Recognition of a Pseudorhodobacter DUF1311 domain-containing protein by an antibody Fv

Target sequence: MDASCIGAASGICMEQPGGFTTQGMSQCTSAETEVWDGHLNRAYKARMAEITPDQKTALREAQRAWIAFRDADCGLQYQMFIDGTMRSNIYTGCMLEMTARRALALRDLGGM

Starting antibody: VH: EVQLVESGGGLVQPGGSLRLSCAASGFPANVFDMNWVRQAPGKGLEWVGQIRRETKGSTTHYAESVKGRFTISRDDSKNSLYLQMNSLKTEDTAVYYCARLERRSGIDTLYWGQGTTVTVSS VL: DIVMTQTPLSLSVTPGQPASISCKSSQSLLNDDDDTLLNWVLQKPGQSPQRLIYEVSNRDSGVPDRFSGSGSGTDFTLKISRVEAEDVGVYYCMQDLNLLTFGQGTKLEIK

The two are predicted to dock like this:
Amino acid sequence: MDASCIGAASGICMEQPGGFTTQGMSQCTSAETEVWDGHLNRAYKARMAEITPDQKTALREAQRAWIAFRDADCGLQYQMFIDGTMRSNIYTGCMLEMTARRALALRDLGGM
Amino acid sequence: EVQLVESGGGLVQPGGSLRLSCAASGFPANVFDMNWVRQAPGKGLEWVGQIRRETKGSTTHYAESVKGRFTISRDDSKNSLYLQMNSLKTEDTAVYYCARLERRSGIDTLYWGQGTTVTVSS
Amino acid sequence: DIVMTQTPLSLSVTPGQPASISCKSSQSLLNDDDDTLLNWVLQKPGQSPQRLIYEVSNRDSGVPDRFSGSGSGTDFTLKISRVEAEDVGVYYCMQDLNLLTFGQGTKLEIK
């Protein structure tokens, strides 16, 4: 699994009845985000199990900062579309991209 | 910025009804599980109920103490949650909080509102 | 429902001394990813609740390292190595494995 897979599951989901509506697109994107979040959680746990106490502290702080940034940046994009019908789709797309790329980054950290 | 603002509290007689609101800012409320939690004066925290995120079917769940009397709903166009409280009892007197708990991304996050006060008395 | 039972319900501590709070769950809090979903929450007088510890032993942001959590299965402990005046309030354990449930709370006071 690599970056080329981002958006693939949500794209397939959107081809189903109702999937190409505003609500359907957000739901499909959120469902894929949950799959990538599972990968993220497994990668985070795997890294934590194999690193030193000082490295655990650094990873925890990095992940905490990343979550704060994700919330702020996706919240910013949500706020920039304050009255648009695509507002939630912008937010869920941001969450998908951020989550998927973080999952890959944490997996790749383990290959060092 | 993630914010939760509760409103709609007030004084109501036993047997009455009241609707609380929780306005969410900085995120669409339908993509996270959202909870209502209350605290009676001088008492501990008590979970009231949850509405699950849309990917989980927006199902609602309630504590036994409020089941059948309280209803949680969400209005996506207003990005708000509601707690409809019917057949209120003096035991329902409490500060009511809404909360977003997400156990994801390696580290859990928890956001609370400021609370809104409901007083049920004659 | 998962029942959370705290002991003691009240604790009076001299400043600088340690404190320990127990929490017992009616069932294991382990999820499918082998994470144990036990949290500790503090409510200081006149304030909204704030989380101290998630997943048994992980301190939330800004929480002093004098707070530590431990335990497994159904038995969990919050320890404060040196109690300070600012630590007064009510401490709750909370599970989020299946919905949310809180312990009864432990009121910590300075004597």
């Amino acid at each position: 699994m690599d970056a080329s897979c981002i958006g693939a599951a949500s794209g397939i989901c959107m081809e189903q009845p109702g999937g190409f509506t505003t609500q359907g697109m957000s739901q499909c994107t959120s469902a894929e985000t949950e799959v990538w979040d599972g990968h993220l959680n497994r990668a985070y746990k795997a890294r934590m199990a194999e690193i030193t106490p000082d490295q655990k502290t650094a990873l925890r702080e990095a992940q905490r900062a990343w979550i704060a940034f994700r919330d702020a940046d996706c919240g910013l994009q949500y706020q920039m579309f304050i009255d648009g019908t695509m507002r939630s789709n912008i937010y869920t797309g941001c969450m998908l991209e951020m989550t998927a790329r973080r999952a890959l980054a944490l997996r790749d950290l383990g290959g060092m | 910025e993630v914010q939760l603002v509760e409103s709609g509290g007030g004084l109501v007689q036993p047997g009455g009804s009241l609707r609380l609101s929780c306005a969410a800012s900085g995120f669409p409320a339908n993509v996270f599980d959202m909870n209502w939690v209350r605290q009676a004066p001088g008492k501990g925290l008590e979970w009231v109920g949850q509405i699950r995120r849309e990917t989980k079917g927006s199902t609602t769940h309630y504590a036994e103490s409020v089941k059948g009397r309280f209803t949680i709903s969400r209005d996506d166009s207003k990005n708000s949650l509601y707690l409809q409280m019917n057949s209120l009892k003096t035991e329902d007197t409490a500060v009511y909080y809404c909360a977003r708990l997400e156990r994801r991304s390696g580290i859990d996050t928890l956001y609370w509102g400021q609370g809104t006060t409901v007083t049920v008395s004659s | 429902d998962i029942v959370m039972t705290q002991t003691p319900l009240s604790l009076s501590v001299t400043p600088g001394q340690p404190a320990s709070i127990s929490c017992k769950s009616s069932q294991s809090l382990l999820n499918d990813d082998d994470d144990t979903l036990l949290n500790w929450v503090l409510q200081k007088p006149g304030q909204s609740p704030q989380r101290l510890i998630y997943e048994v032993s992980n301190r939330d942001s800004g929480v002093p390292d004098r707070f530590s959590g431990s335990g497994s299965g159904t038995d969990f402990t919050l320890k404060i190595s040196r109690v300070e005046a600012e630590d007064v309030g009510v401490y709750y354990c909370m599970q989020d494995l299946n919905l949310l449930t809180f312990g009864q709370g432990t009121k910590l006071e300075i004597k």

The site lay across helices of the DUF1311 protein. CDR-H1 of the antibody gathered around the target's Tyr91, CDR-H2 met Glu34, and CDR-H3 covered a largely polar stretch including Asp37, Asn41, Arg70 and Asp71. The light chain reached Lys45, Arg60 and Arg64. Every structure and outcome here was computed by a model, and none came from an assay.

Antibody residues are prefixed VH or VL and numbered sequentially along each chain; unprefixed residues belong to the target. Each mutant was made from the baseline, the best design up to that point.

1. VH Phe27 to Leu was paired with VH Glu102 to Gln. The phenylalanine had rested against Tyr91, and the glutamate had formed a salt bridge with Arg70. Compared with the baseline, the mutant showed a loss of predicted affinity. The leucine still met Tyr91, but the glutamine only grazed Arg70, while VH Phe32 lost Tyr91 and VH Tyr111 lost Asp71. Either the missing ring or the missing charge could have been responsible.

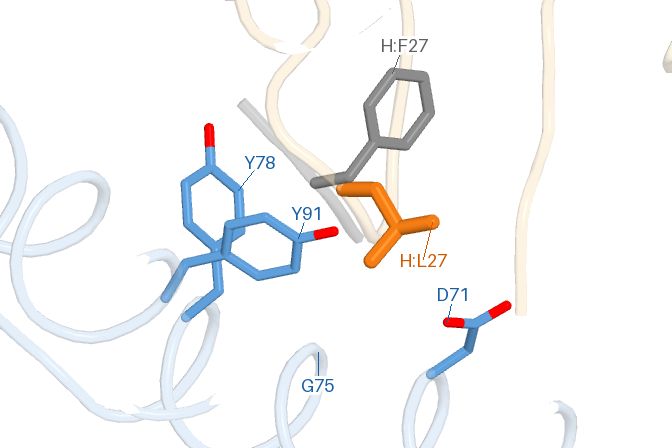
VH Phe27 to Leu, with the old side chain gray, the new one orange, and target residues Asp71, Gly75, Tyr78 and Tyr91 blue. Each close-up shows one of several predicted models, with close polar atoms joined by dashes; only those that persist from model to model count as bonds in the text.

2. VH Tyr111 to Pro replaced a residue hydrogen-bonded to Asp71. The replacement was expected to make binding weaker. Proline made no lasting contact with the target. Because it restricts the backbone and lacks an amide hydrogen, the cost may have come from distortion at the base of CDR-H3.

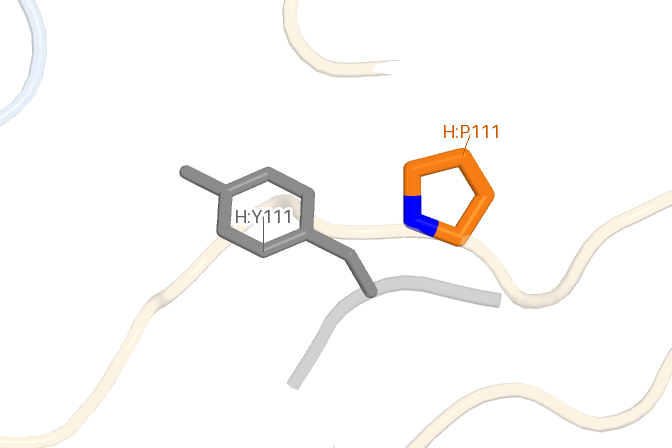
VH Tyr111 to Pro, with the earlier antibody superimposed on the new pose and no target residue near enough to draw.

3. VH Gly26 to Ser accompanied VH Val31 to Asn. The glycine had brushed Gly75, Tyr78 and Tyr91, and the valine had leaned on Tyr91. With these replacements, the modelled hold on the target was essentially unchanged, and the baseline stood. Both new residues made only glancing contacts, while VH Arg104 gained a salt bridge to Glu34. The replacements may have been individually neutral or may have offset each other.

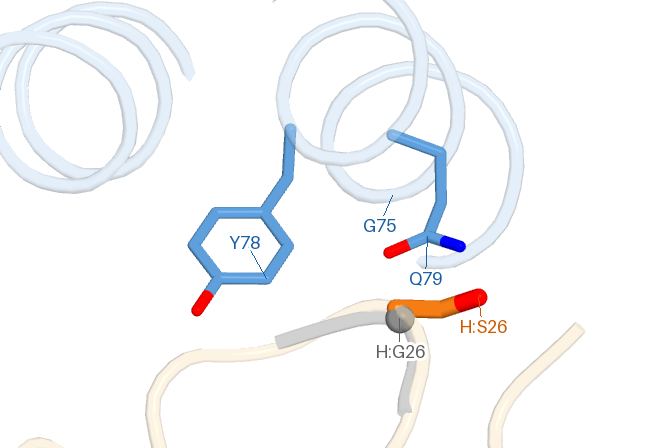
VH Gly26 to Ser, beside Gly75, Tyr78 and Gln79.

4. VH Tyr111 to Val again replaced the tyrosine bonded to Asp71. Relative to the baseline, the mutant showed little change in predicted affinity and was not kept. Valine, like proline, found no steady partner. The hydrogen bond therefore seemed dispensable, which pointed to the backbone as the source of proline's penalty.

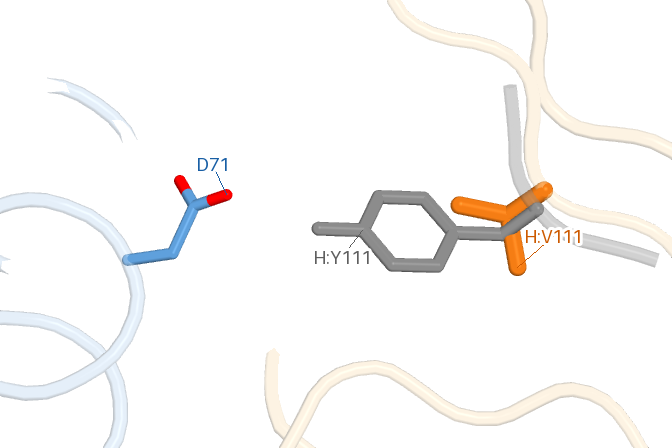
VH Tyr111 to Val, shown with Asp71.

5. VH Phe27 to Tyr was combined with VH Arg100 to Leu. The ring had contacted Tyr91, and the arginine had paired with Asp71 while lying near the like-charged Arg70. Together the replacements were predicted to weaken binding. Tyrosine preserved the Tyr91 contact, although VH Phe32 lost its own, and leucine engaged nothing consistently. Removing the countercharge to Asp71 was a plausible cause, but it was not tested alone.

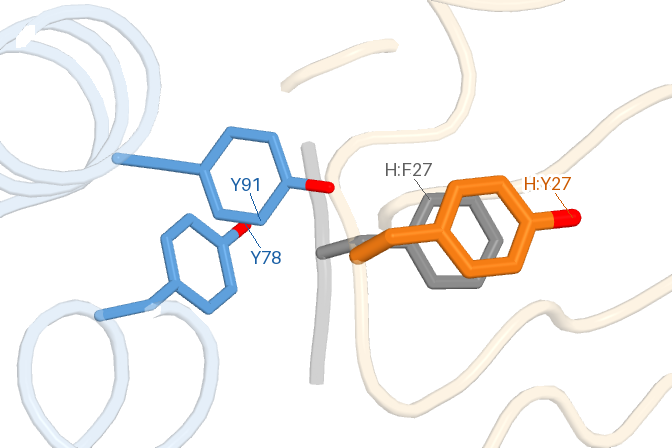
VH Phe27 to Tyr, with Tyr78 and Tyr91.

6. VL Arg59 to Asp reversed the charge of a residue whose backbone hydrogen-bonded to Arg64. The computed hold on the target stayed about the same, and the baseline was retained. The bond survived, as suited an interaction made by the main chain. VH Glu102 lost its salt bridge to Arg70, suggesting that this pair was not essential.

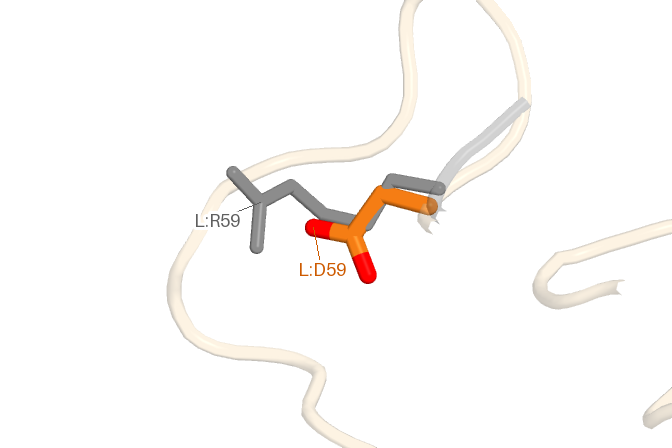
VL Arg59 to Asp, with no target residue close enough to be shown.

7. VH Val31 to Ala came with VH Gly106 to Thr. The valine had touched Tyr91, and the glycine backbone had bonded to Asn41. Against the baseline, this mutant lost predicted affinity. Threonine kept the backbone bond and settled against Asn41 and Tyr44, but alanine made no stable contact and the bridge from VH Glu102 to Arg70 disappeared. Thinner cover on Tyr91, or strain from replacing a flexible glycine, may have outweighed the added packing.

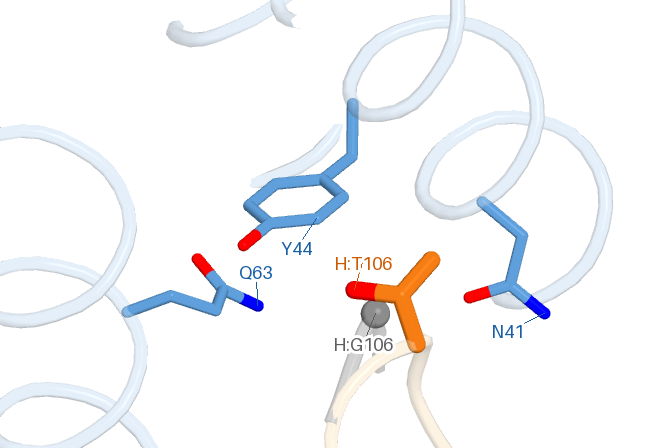
VH Gly106 to Thr, among Asn41, Tyr44 and Gln63.

8. VH Phe32 to Leu was joined by VH Ser105 to Leu. The phenylalanine had adjoined Tyr91. The serine had touched Ile67 and hydrogen-bonded to Arg70, with backbone bonds to Asp37, Asn41 and Gln63. Weaker binding was expected from the pair. VH Leu32 lost Tyr91, and VH Leu105 lay against Tyr44 alone. A bulky nonpolar group probably fitted this polar network poorly, though the lost ring may also have mattered.

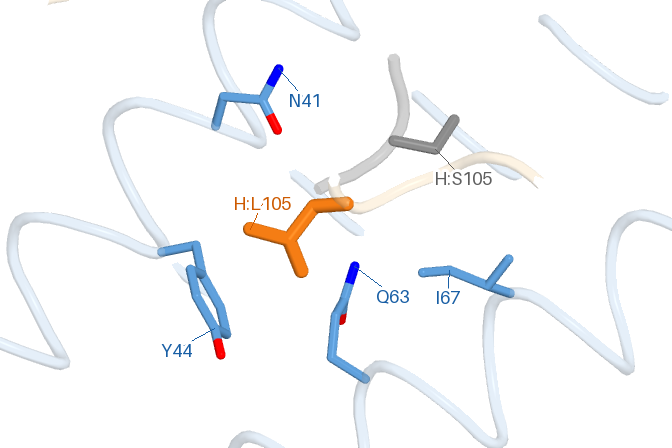
VH Ser105 to Leu near Asn41, Tyr44, Gln63 and Ile67, with the earlier antibody superimposed on the new pose.

9. VH Arg53 to Tyr replaced a side chain that had lain along Glu34 in a salt bridge. With tyrosine, the modelled hold on the target loosened. The new residue hydrogen-bonded to Glu34, but VH Thr55 lost its own bond there and VH Ile107 left Ile67. A neutral donor was apparently a poor substitute for a cation beside this carboxylate.

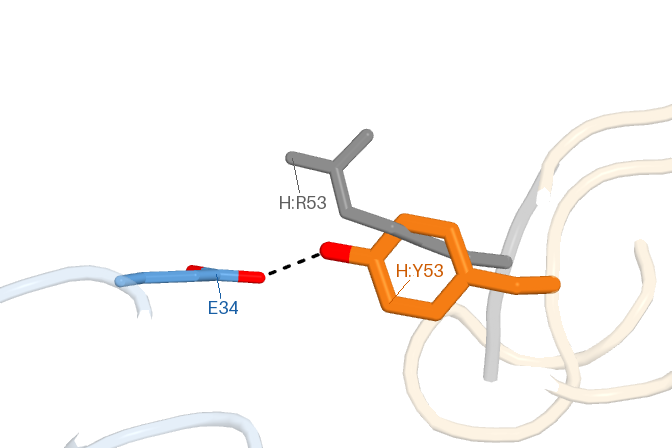
VH Arg53 to Tyr, facing Glu34.

10. VH Arg53 to Trp was made with VH Arg103 to Gly. The first arginine had paired with Glu34, whereas the second had scarcely reached Asn41. The mutant showed lower predicted affinity than the baseline. Tryptophan covered Ser30 and Glu34, glycine skimmed Asp37, and VH Thr55 again lost its hydrogen bond. This agreed with a preference for positive charge at Glu34, although a more flexible CDR-H3 could have contributed.

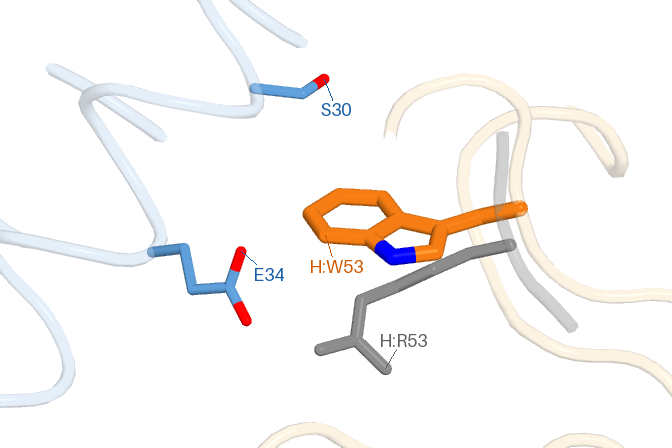
VH Arg53 to Trp, with Ser30 and Glu34.

11. VH Pro28 to Ala was paired with VH Glu54 to Ser. The proline had rested on Tyr78 and Tyr91, and the glutamate had touched and hydrogen-bonded to Gln23. The replacements were predicted to make binding tighter, and both entered the baseline. Alanine kept the tyrosine contacts, while serine lay against Gln27 and made a backbone hydrogen bond with it. VH Val2 also closed on Asp71, and VH Thr55 on Glu34. Smaller residues may have let the loops seat better, but neither could be credited separately.

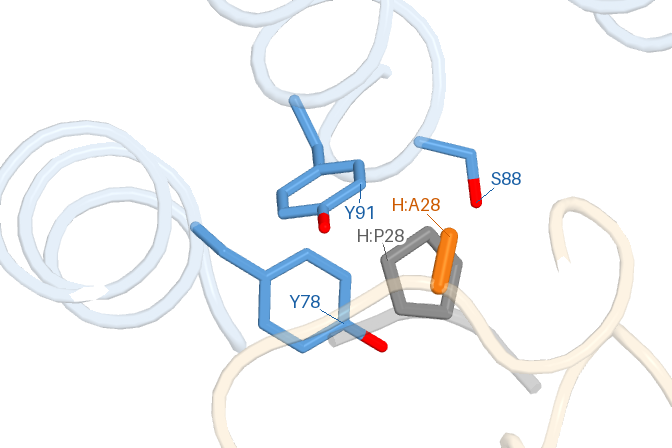
VH Pro28 to Ala, beside Tyr78, Ser88 and Tyr91.

12. VH Arg100 to Trp accompanied VH Arg104 to His. In the new baseline, the former had bridged to Asp71 and the latter had lain against Asp37. By comparison, the mutant showed a loss of computed affinity. Histidine hydrogen-bonded to Asp37 and Arg70, but tryptophan found no steady contact. As in mutant 5, the lost salt bridge to Asp71 was a likely but unproven cause.

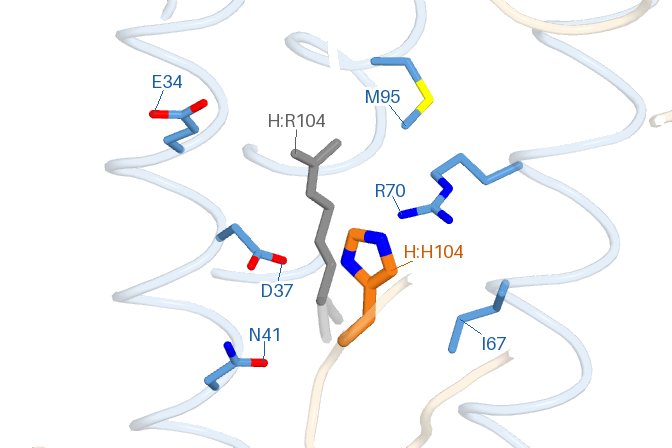
VH Arg104 to His, with neighbors including Asp37, Asn41 and Arg70.

13. VH Arg104 to Lys changed the shape of the cation lying against Asp37. This replacement was expected to strengthen binding and was carried forward. Lysine formed a salt bridge with Asp37 and nestled against Trp66 and Ile67, despite the nearby charge of Arg70. VH Ser105 exchanged its backbone bond to Asp37 for new hydrogen bonds to Asn41 and Gln63 and contact with Tyr44. The slimmer cation seemingly fitted better and let its neighbor settle.

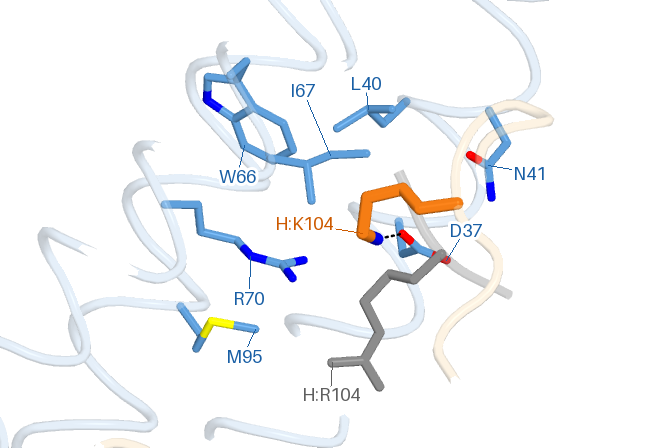
VH Arg104 to Lys, with surroundings including Asp37, Trp66, Ile67 and Arg70.

14. VH Phe32 to Val was combined with VH Thr55 to Trp. The phenylalanine had met Tyr91, while the threonine had touched Ser30 and Glu34 and hydrogen-bonded to the latter. With both replacements, the predicted hold loosened greatly. Tryptophan kept that bond and spread over Gln27, Ser30, Ala31 and Glu34, but valine lost Tyr91. The salt bridges from VH Arg100 to Asp71 and VH Lys104 to Asp37 also vanished, suggesting that the added bulk, the missing ring or both had shifted CDR-H3.

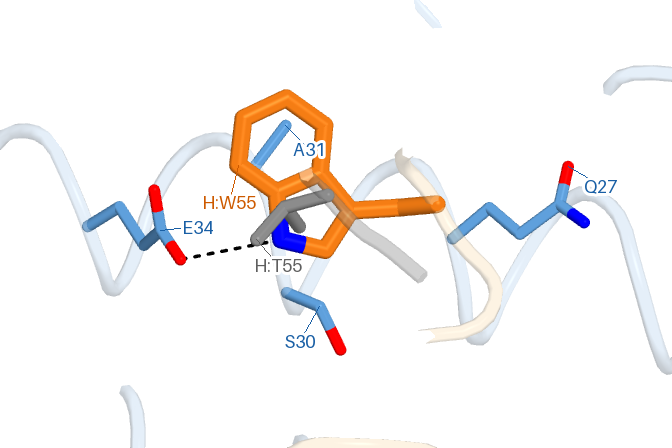
VH Thr55 to Trp, alongside Gln27, Ser30, Ala31 and Glu34.

15. VH Gly26 to Ser came with VL Asn58 to Ile. The glycine had only skirted the patch around Gly75, and the asparagine had hardly reached Arg60. Compared with the baseline, the mutant showed a gain in predicted affinity, and both replacements were kept. Serine now sat against Gly75, and isoleucine against Arg60. Firmer packing at either position could explain the gain, since neither this mutant nor mutant 3 isolated the serine.

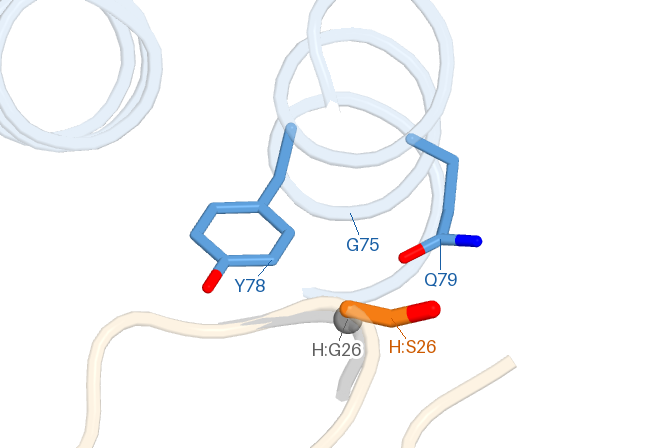
VH Gly26 to Ser, shown with Gly75, Tyr78 and Gln79.

Mutant 15 was the best design overall and was predicted to bind far better than the starting antibody. It carried VH Gly26 to Ser, VH Pro28 to Ala, VH Glu54 to Ser, VH Arg104 to Lys and VL Asn58 to Ile.

Final antibody: VH: EVQLVESGGGLVQPGGSLRLSCAASSFAANVFDMNWVRQAPGKGLEWVGQIRRSTKGSTTHYAESVKGRFTISRDDSKNSLYLQMNSLKTEDTAVYYCARLERKSGIDTLYWGQGTTVTVSS VL: DIVMTQTPLSLSVTPGQPASISCKSSQSLLNDDDDTLLNWVLQKPGQSPQRLIYEVSIRDSGVPDRFSGSGSGTDFTLKISRVEAEDVGVYYCMQDLNLLTFGQGTKLEIK

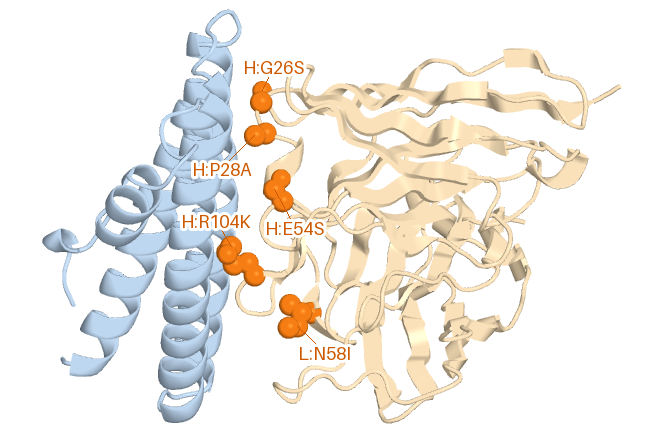
The final complex, with the target pale blue, the antibody pale orange, and side chains that differ from the start as orange spheres.

Taken together, the predictions favored cations opposite the target's carboxylates: VH Arg53 at Glu34, VH Lys104 at Asp37 and, less certainly, VH Arg100 at Asp71. They favored a nonpolar enclosure of Tyr91 by VH Phe27, VH Ala28, VH Val31 and VH Phe32, and a small polar residue at VH 105 to bond with Asn41 and Gln63. On the evidence of paired replacements, they also preferred small side chains at VH 26, VH 28, VH 54 and VH 55, and an aliphatic one at VL 58.

Valine at VH 111 and aspartate at VL 59 were tolerated. The predictions went against proline at VH 111 and against mutants that removed the paired cations, stripped rings from around Tyr91, or put bulk at VH 55 or VH 105. Extra local contact did not appear to compensate when the salt bridges to the target's acidic residues were lost.